The target is a MutT/Nudix family hydrolase from Bacillota, or possibly one domain of it. The binder is an antibody Fv whose heavy-chain (HC) and light-chain (LC) residues are numbered sequentially along each chain shown.

Target sequence: MDQLRYTICFIKREDEVLLLNREKPSWMGSWNGVGGKFQNSETPMECILREIHEETGMKFQEAKFKGIVTWDEGDKDIGGMYLFLIEVPANYNYSVPVKTREGILDWKKISWVMNPENTGIAANVPKYLPKMLKEEGEFRYHCVFKNKMLLGVNIEEI

Starting design: VH: QVQLVQSGAEVKKPGSSVKVSCKASGYPFDVLDISWVRQAPGQGLEYLGYIFTFARKINYNDKFKGRVTITADKSTSTAYMELSSLRSEDTAVYYCARGLTRSSGNIGKVWGQGTMVTVSS VL: DVVMTQSPLSLPVTLGQPASISCRSSQSLLHSDGNTYLYWFQQRPGQSPRRLIYKVSNRSSGVPDRFSGSGSGTDFTLKISRVEAEDVGVYYCMQAVQDPPTFGQGTKLEIK

Modelled complex:
Amino acid sequence: MDQLRYTICFIKREDEVLLLNREKPSWMGSWNGVGGKFQNSETPMECILREIHEETGMKFQEAKFKGIVTWDEGDKDIGGMYLFLIEVPANYNYSVPVKTREGILDWKKISWVMNPENTGIAANVPKYLPKMLKEEGEFRYHCVFKNKMLLGVNIEEI
Amino acid sequence: QVQLVQSGAEVKKPGSSVKVSCKASGYPFDVLDISWVRQAPGQGLEYLGYIFTFARKINYNDKFKGRVTITADKSTSTAYMELSSLRSEDTAVYYCARGLTRSSGNIGKVWGQGTMVTVSS
Amino acid sequence: DVVMTQSPLSLPVTLGQPASISCRSSQSLLHSDGNTYLYWFQQRPGQSPRRLIYKVSNRSSGVPDRFSGSGSGTDFTLKISRVEAEDVGVYYCMQAVQDPPTFGQGTKLEIK
Repeated sequence: MDQLRYTICFIKREDEVLLLNREKPSWMGSWNGVGGKFQNSETPMECILREIHEETGMKFQEAKFKGIVTWDEGDKDIGGMYLFLIEVPANYNYSVPVKTREGILDWKKISWVMNPENTGIAANVPKYLPKMLKEEGEFRYHCVFKNKMLLGVNIEEI
Repeated sequence: QVQLVQSGAEVKKPGSSVKVSCKASGYPFDVLDISWVRQAPGQGLEYLGYIFTFARKINYNDKFKGRVTITADKSTSTAYMELSSLRSEDTAVYYCARGLTRSSGNIGKVWGQGTMVTVSS
Repeated sequence: DVVMTQSPLSLPVTLGQPASISCRSSQSLLHSDGNTYLYWFQQRPGQSPRRLIYKVSNRSSGVPDRFSGSGSGTDFTLKISRVEAEDVGVYYCMQAVQDPPTFGQGTKLEIK
């Protein structure tokens, strides 16, 4: 399997996840996890820990690998990202909202993410977040798009 | 469909080294986490160390005091465990397994078939 | 290191009868992330270990429902409700709350 181009992490505090609404491409205009593109010859772990530090100021020594999110349009693979989880204690001190170079960070309730009327969350996130948070295992969450509309997510254990 | 396939049995003299391979298939090697465990005949399981290729992180059980070296080769999707300065008490079956540490998303789900290493003069 | 102690070490059982294996740890296996990192493995004669139970009570895929795990803190139990011939082997508990991961001594289950 070739190296995917991106990493993403959800930092969970009790019933909240830390999300970033980016003001620049890629993924501009929707709330999503913290992450980004690889630099140099980083491993996926080095990449995600660097991105978290750059975007939030938080320093972690590790994150839990939860699988991959991949996507295509029709029958052509377009890309993917390595998916990570960090769980912090309920009293973890990180005050929000935070304005950064990349956009706005905020703790969002998982219930807000899952609300079917929510148009602010990246469309694929509600489709994989519950399984990723609750289940042990590493999965491929394959997202099928057409005309920027999510048609479905296929899930397989890796 | 993740599989871990290990190299074949070895007979070694005391004082020499052995290098056991563990080839992974059906899994993204960039995120491979492999732990090594051994089992002396009739005995329990003993942890040797791990490698997280996705973290460039390697850890060893202090009991082995620098005799164990764990490496990985991305081009062949293979992890290696080398044990040096072999003694008769190192006679054991050596297993690789998907990560046995808290950072693994799937602790101990897949094991290799084991490699018998016999240390005998 | 966290010391894991199993009892009994030898467990002869009549087919169809229940079996119970105890595992105690020298410290709590509850992590600050809210998870308890206690695992059970089965090793049939001549085979590699196979994971039965993860995080105390969750059965791995393909494990029969006659296997169950329970416990908290430092005391844990693996139960087999009705022992079958295929259950012969050695059972190990393992902690992954901190490095290095450590195993119990093993419990050898045999059919009388």

The site is largely acidic, with target Glu46, Glu62, Glu87, Glu136, Glu138 and Glu157, though it also includes Lys64. Target Pro44, Met45, Phe65 and Phe84 offer a hydrophobic surface, as do Ile68 and Ile158. Every structure here is modeled, and every verdict on binding is a prediction from that model rather than a measurement. Each variant is built on the working design, the best so far, and compared with it.

Problem: How does HC p.Phe52Asp, which replaces an aromatic ring in CDR-H2 with an acid, compare with the starting design?

Solution: It is predicted to bind far more weakly. HC Phe52 has no stable contact with the target, yet with Asp52 the antibody cannot be placed reliably. No lost contact accounts for this, although negative charge may be unwelcome near so acidic a site. The starting design remains the working design.

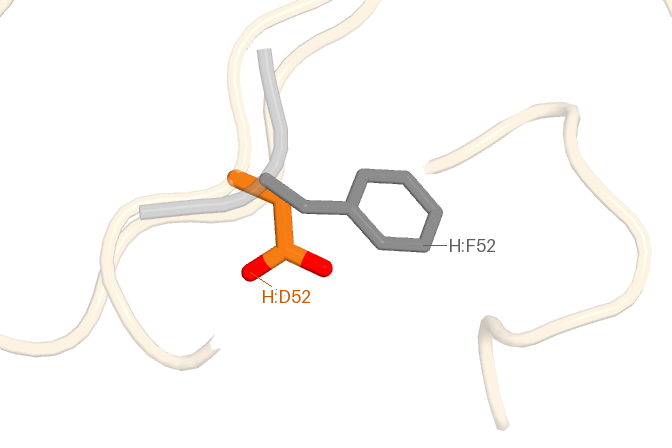
HC p.Phe52Asp is shown with the old side chain gray and the new one orange, and target residues, blue in these close-ups, are too distant to appear. Throughout, dashed lines are the polar contacts of just the one model drawn; the text counts only contacts that most of the models share.

Problem: What follows from giving CDR-H3 a small hydroxyl side chain with HC p.Gly105Ser?

Solution: The swap is expected to enhance affinity. The backbone of HC Gly105 hydrogen-bonds to target Glu138 and to the backbone of Gly137. Ser105 keeps the Gly137 bond, rests against Gly137 and Glu138, and trades the Glu138 bond for one to the backbone of target Phe65. Its hydroxyl probably helps by tying the loop to another stretch of the target. This variant becomes the working design.

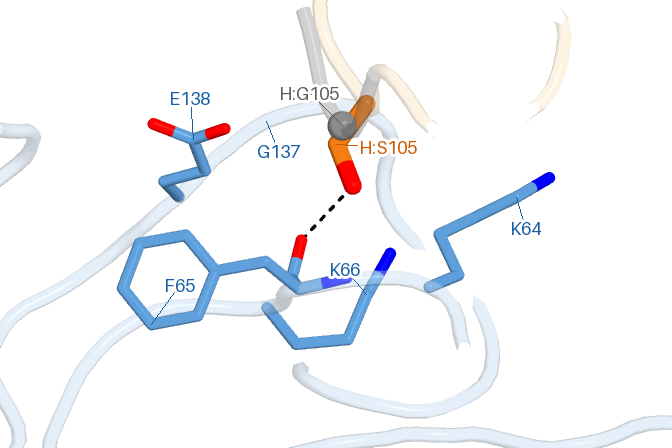
HC p.Gly105Ser appears with target Lys64, Phe65, Lys66, Gly137 and Glu138.

Problem: HC p.Phe29Leu/LC p.Asn35Ser shrinks side chains in CDR-H1 and CDR-L1. What is the predicted effect?

Solution: The pair scores below the working design and is dropped. HC Phe29 lies against target Ile68 and Ile158, and LC Asn35 hydrogen-bonds to target Glu87. Neither replacement holds a lasting contact, presumably for lack of reach, and new packing of HC Arg56 against target Glu46 does not make up the difference. Either swap, or both, could be responsible.

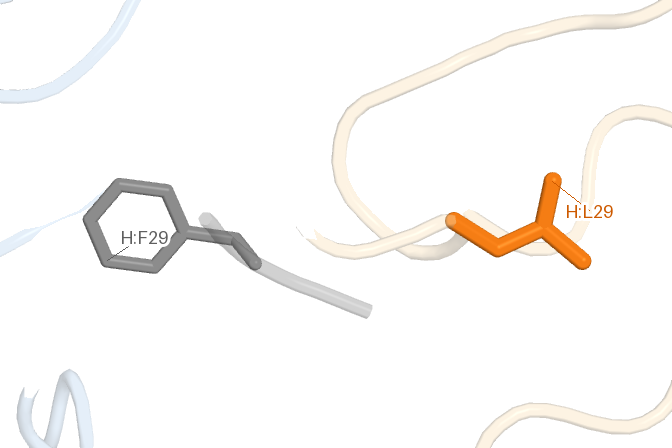
HC p.Phe29Leu is shown with the old binder laid onto the new pose and no target residue near enough to draw.

Problem: What happens when HC p.Ser103Ala/p.Ser105Gly removes two hydroxyls from CDR-H3?

Solution: Predicted affinity is about unchanged. HC Ser103 gives up its hydrogen bond to target Glu62, while Ala103 bonds backbone to backbone with target Phe65. HC Gly105 loses serine's link to Phe65 and returns to its earlier bonds with Gly137 and Glu138. Since glycine alone scores below serine at 105, Ala103 may compensate by reaching Phe65 another way. The working design keeps both serines.

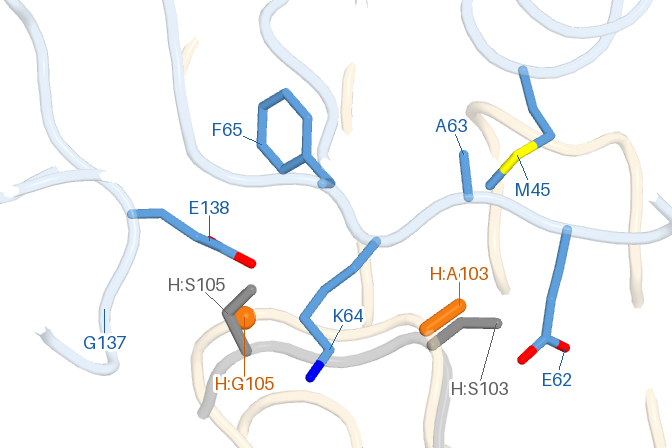
HC p.Ser103Ala/p.Ser105Gly is drawn with target residues including Glu62, Phe65, Gly137 and Glu138.

Problem: HC p.Ile107Thr puts a smaller, more polar branched residue in CDR-H3. How does it fare?

Solution: It is expected to reduce affinity sharply. HC Ile107 only grazes target Glu136, but the Thr107 variant yields no trustworthy model of the complex. So faint a contact cannot explain the result; perhaps isoleucine supports the loop's shape. Ile107 stays.

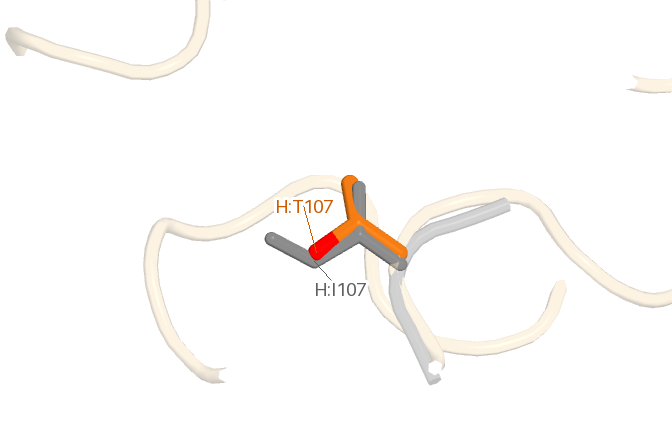
HC p.Ile107Thr is laid onto the earlier design's pose, with no target residue close enough to show.

Problem: Where does HC p.Tyr27Phe/LC p.Tyr37Asp, which replaces tyrosines in CDR-H1 and CDR-L1, leave the design?

Solution: It scores about level with the working design. HC Tyr27 by now only brushes target Glu138, and Phe27 makes no persistent contact. LC Asp37 loses the tyrosine's hydrogen bond to target Lys64 and, despite its charge, forms no salt bridge in return. HC Ser105 gains packing against Lys64, which may offset the loss. Neither swap is kept.

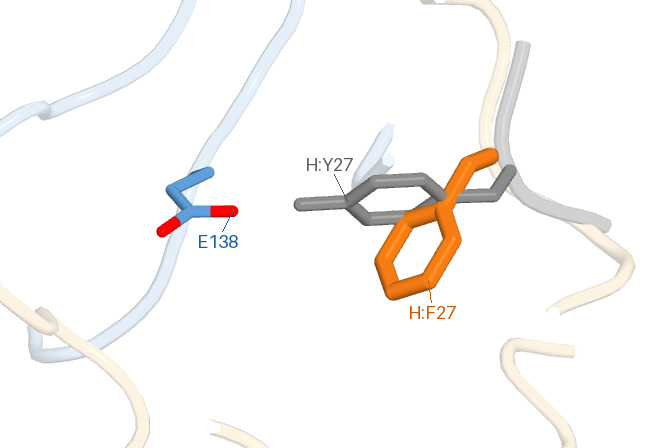
HC p.Tyr27Phe is shown beside target Glu138.

Problem: What does exchanging a positive charge for an aromatic ring do in CDR-H2, as in HC p.Arg56Tyr?

Solution: This swap is expected to hurt. HC Arg56 forms a salt bridge with target Glu46, hydrogen-bonds to the backbone of Ser41 and lies along Thr43. Tyr56 merely skims Thr43 and Glu46, and HC Ser103 also loses its bond to target Glu62. A long, positive side chain appears to suit this acidic spot, and Arg56 is retained.

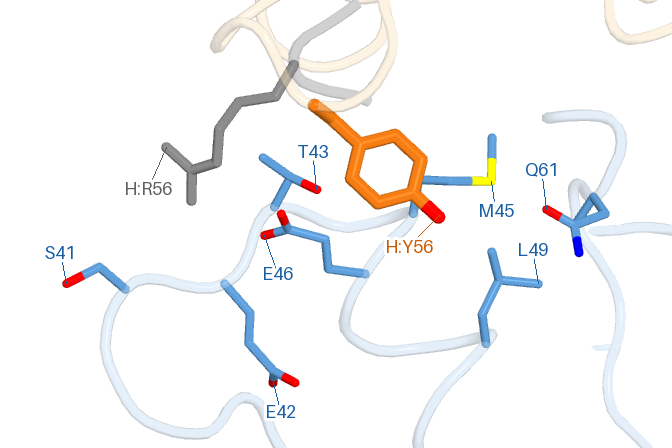
HC p.Arg56Tyr appears among target residues including Ser41, Thr43, Met45 and Glu46.

Problem: How does a neutral amide in CDR-H2, HC p.Phe52Asn, affect predicted binding?

Solution: The variant is predicted to bind more tightly. In the working design HC Phe52 just reaches target Met45, whereas Asn52 has no regular partner. Elsewhere, HC Val2, Ser105 and Asn106 gain packing against target Ile158, Lys64 and Gly137, respectively. HC Ser103 loses its bond to target Glu62, and LC Asp33 its packing against target Glu87.

The benefit seems indirect, perhaps a change in how the antibody sits. Asparagine is close to aspartate in size, so the earlier Asp52 result more likely reflects charge than the missing ring. Asn52 joins Ser105 in the working design.

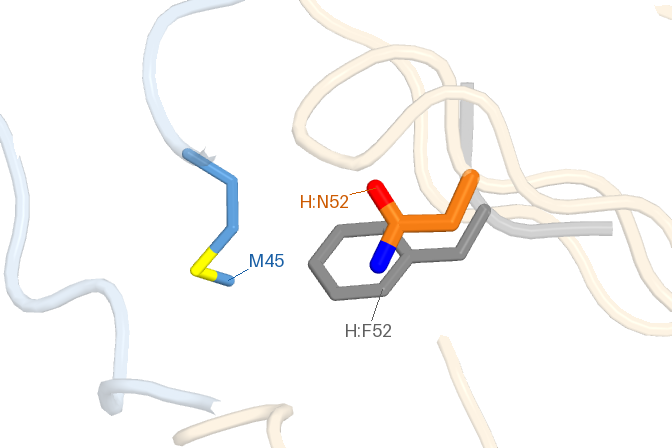
HC p.Phe52Asn is shown with target Met45.

Problem: HC p.Val31Tyr/p.Phe54Leu adds a ring to CDR-H1 and takes one from CDR-H2. What is the net result?

Solution: Together the swaps score above the working design. HC Val31 touches target Pro44, Phe65 and Tyr82, while Tyr31 keeps only Pro44. HC Leu54 preserves phenylalanine's backbone hydrogen bond to target Thr43 and its packing against Met45. It adds a backbone bond to Met45 and settles against Pro44, Phe65 and Phe84, so its branched shape may fit this hydrophobic surface well.

CDR-H1 also gains contacts: HC Tyr27 hydrogen-bonds to target Glu138, HC Pro28 meets target Ile158, and HC Phe29 meets target Ile68. The packing that arrived with Asn52 disappears. Neither swap can be credited alone, and both are carried forward.

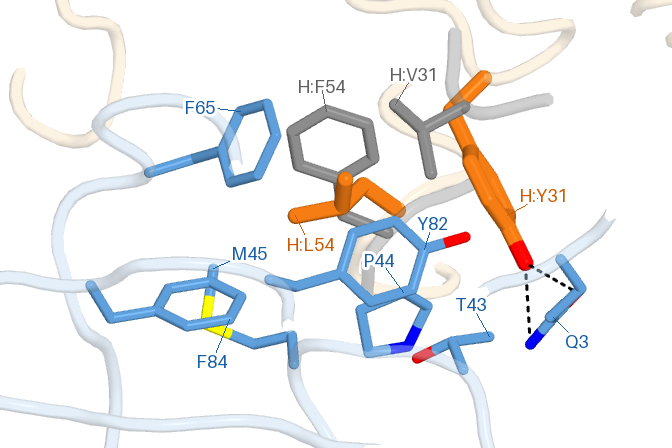
HC p.Val31Tyr/p.Phe54Leu is drawn with target residues including Thr43, Pro44, Met45, Phe65, Tyr82 and Phe84.

Problem: What comes of placing a long, positive side chain in CDR-L1 with LC p.Asn35Arg?

Solution: Little change in affinity is expected. LC Arg35 replaces asparagine's hydrogen bond to target Glu87 with a salt bridge and bonds to the backbone of target Leu133. It also comes close to target Lys64, where repulsion may cancel those gains. The working design keeps Asn35.

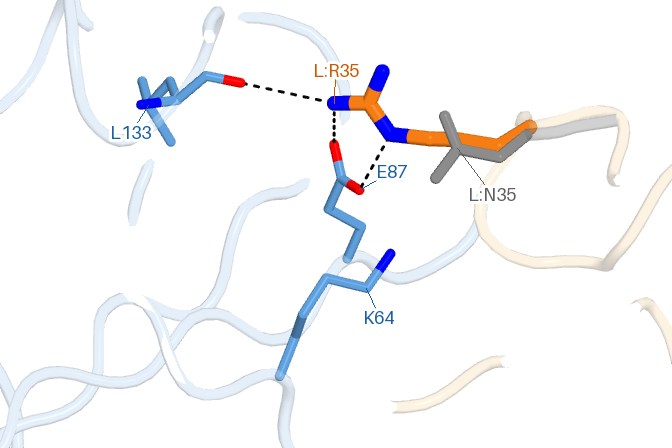
LC p.Asn35Arg appears with target Lys64, Glu87 and Leu133.

Problem: HC p.Leu54Ser makes a CDR-H2 residue small and polar. How does the variant compare?

Solution: It is predicted to bind about as tightly as the working design. HC Ser54 loses leucine's packing against target Pro44, Met45, Phe65 and Phe84, and HC Ala55 parts from Met45. However, Ser54 keeps the backbone bond to Thr43 and hydrogen-bonds to the backbone of Met45, while LC Ser32 gains contact with target Pro89. Leucine's hydrophobic packing therefore seems replaceable, which cautions against crediting it for the earlier gain. Leu54 stays.

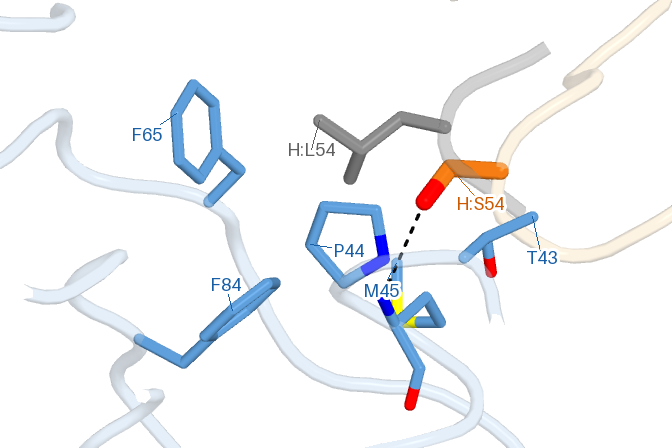
HC p.Leu54Ser is shown with target Thr43, Pro44, Met45, Phe65 and Phe84.

Problem: What is predicted for HC p.Asn106Asp/p.Lys109Leu, which adds an acid to CDR-H3 and removes a base?

Solution: The pair scores far below the working design and is discarded. HC Asn106 hydrogen-bonds to target Glu138, and HC Lys109 forms a salt bridge with target Glu157. After the swaps, no dependable binding arrangement emerges. Both make the loop more negative opposite glutamates, a plausible cause, though their separate effects are unknown.

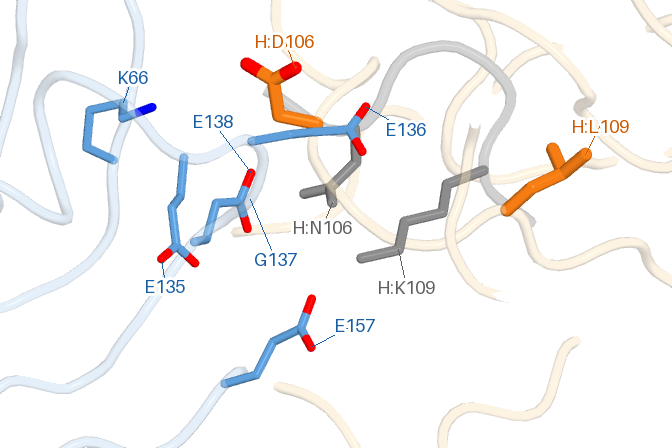
HC p.Asn106Asp/p.Lys109Leu is laid onto the earlier design's pose beside target Lys66, Glu135, Glu136, Gly137, Glu138 and Glu157.

Problem: How does the design respond to HC p.Arg102Asn, a shorter, neutral residue in CDR-H3?

Solution: Weaker binding is predicted. HC Arg102 forms a salt bridge with target Glu62, whereas Asn102 makes only glancing contact with target Lys64. Losing the charge pair is the likely cost, and the working design retains Arg102.

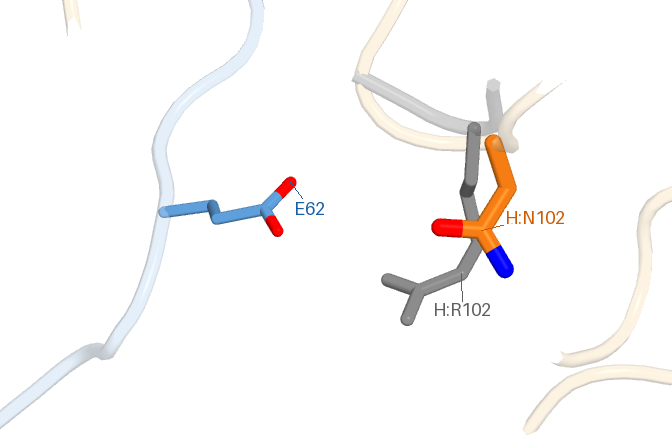
HC p.Arg102Asn is drawn beside target Glu62.

Problem: HC p.Asn106His exchanges an amide for an imidazole in CDR-H3. What is the outcome?

Solution: The swap is expected neither to help nor to hurt appreciably. HC His106 hydrogen-bonds to target Glu138 as asparagine does, suggesting that either donor serves. A new salt bridge between LC Asp33 and target Lys64 brings no clear overall gain. Asn106 remains.

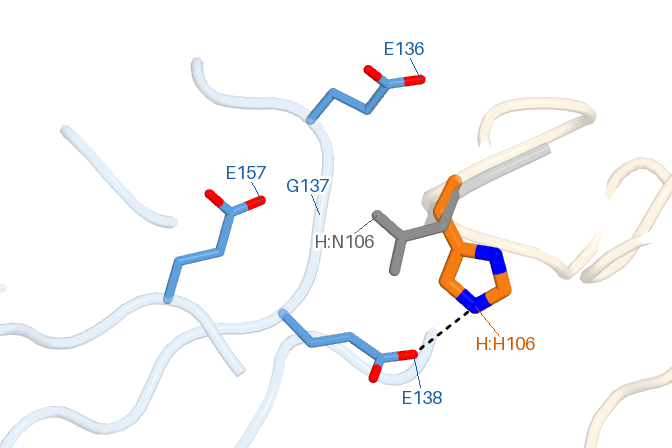
HC p.Asn106His appears with target Glu136, Gly137, Glu138 and Glu157.

Problem: What does a large aromatic side chain do in CDR-L1, as in LC p.Ser32Tyr?

Solution: The variant scores roughly the same as the working design. LC Ser32 lightly touches target Val88 and Pro89, while Tyr32 leans on target Pro89 and Tyr92. Target Lys64 also gains a salt bridge with LC Asp33 and no longer sits close to LC Lys55. These changes look favorable, so the contacts leave the flat result unexplained. The swap is not adopted.

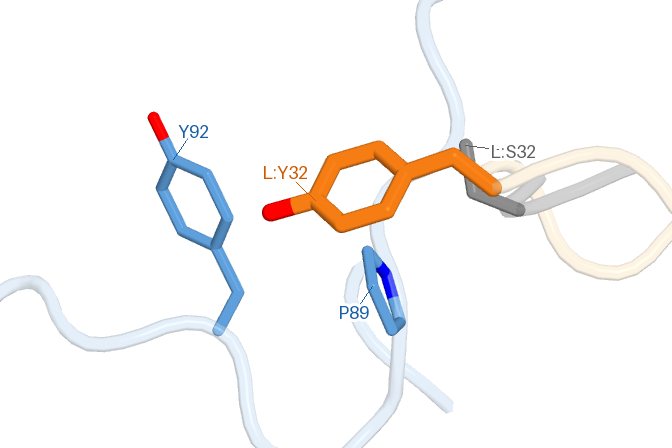
LC p.Ser32Tyr is shown with target Pro89 and Tyr92.

The best design overall carries HC p.Val31Tyr/p.Phe52Asn/p.Phe54Leu/p.Gly105Ser with an unchanged LC. It is predicted to bind far more tightly than the starting design, and its interface is modeled with confidence.

Final design: VH: QVQLVQSGAEVKKPGSSVKVSCKASGYPFDYLDISWVRQAPGQGLEYLGYINTLARKINYNDKFKGRVTITADKSTSTAYMELSSLRSEDTAVYYCARGLTRSSSNIGKVWGQGTMVTVSS VL: DVVMTQSPLSLPVTLGQPASISCRSSQSLLHSDGNTYLYWFQQRPGQSPRRLIYKVSNRSSGVPDRFSGSGSGTDFTLKISRVEAEDVGVYYCMQAVQDPPTFGQGTKLEIK

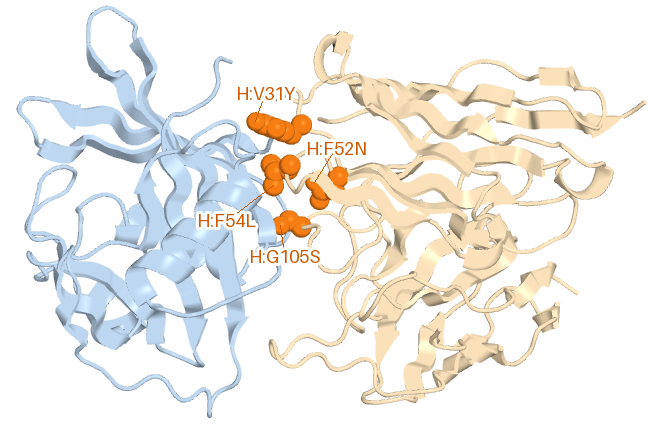
The whole final complex shows the target in pale blue, the binder in pale orange and the side chains that differ from the start as orange spheres.

Against this target, the predictions favor a binder that meets the glutamates with long, positive side chains. The clearest cases are HC Arg56 opposite target Glu46 and HC Arg102 opposite target Glu62. HC Arg98 and Lys109 also pair with target Glu138 and Glu157, though neither is tested alone. In CDR-H3, the models favor a small hydroxyl at HC 105 that reaches the target backbone, a hydrogen-bond donor such as asparagine or histidine at 106, and isoleucine over threonine at 107.

They also favor a neutral amide at HC 52, and HC Tyr31 together with leucine or serine at 54, either of which hydrogen-bonds to target Thr43 and Met45. HC Phe29, against target Ile68 and Ile158, and LC Asn35, bonded to target Glu87, are best not shortened together.

The main things the predictions advise against are making CDR-H2 or CDR-H3 more negative and assuming that a residue with little target contact is free to change. Extra contacts from LC 32 or 35 are tolerated but bring no predicted gain in affinity.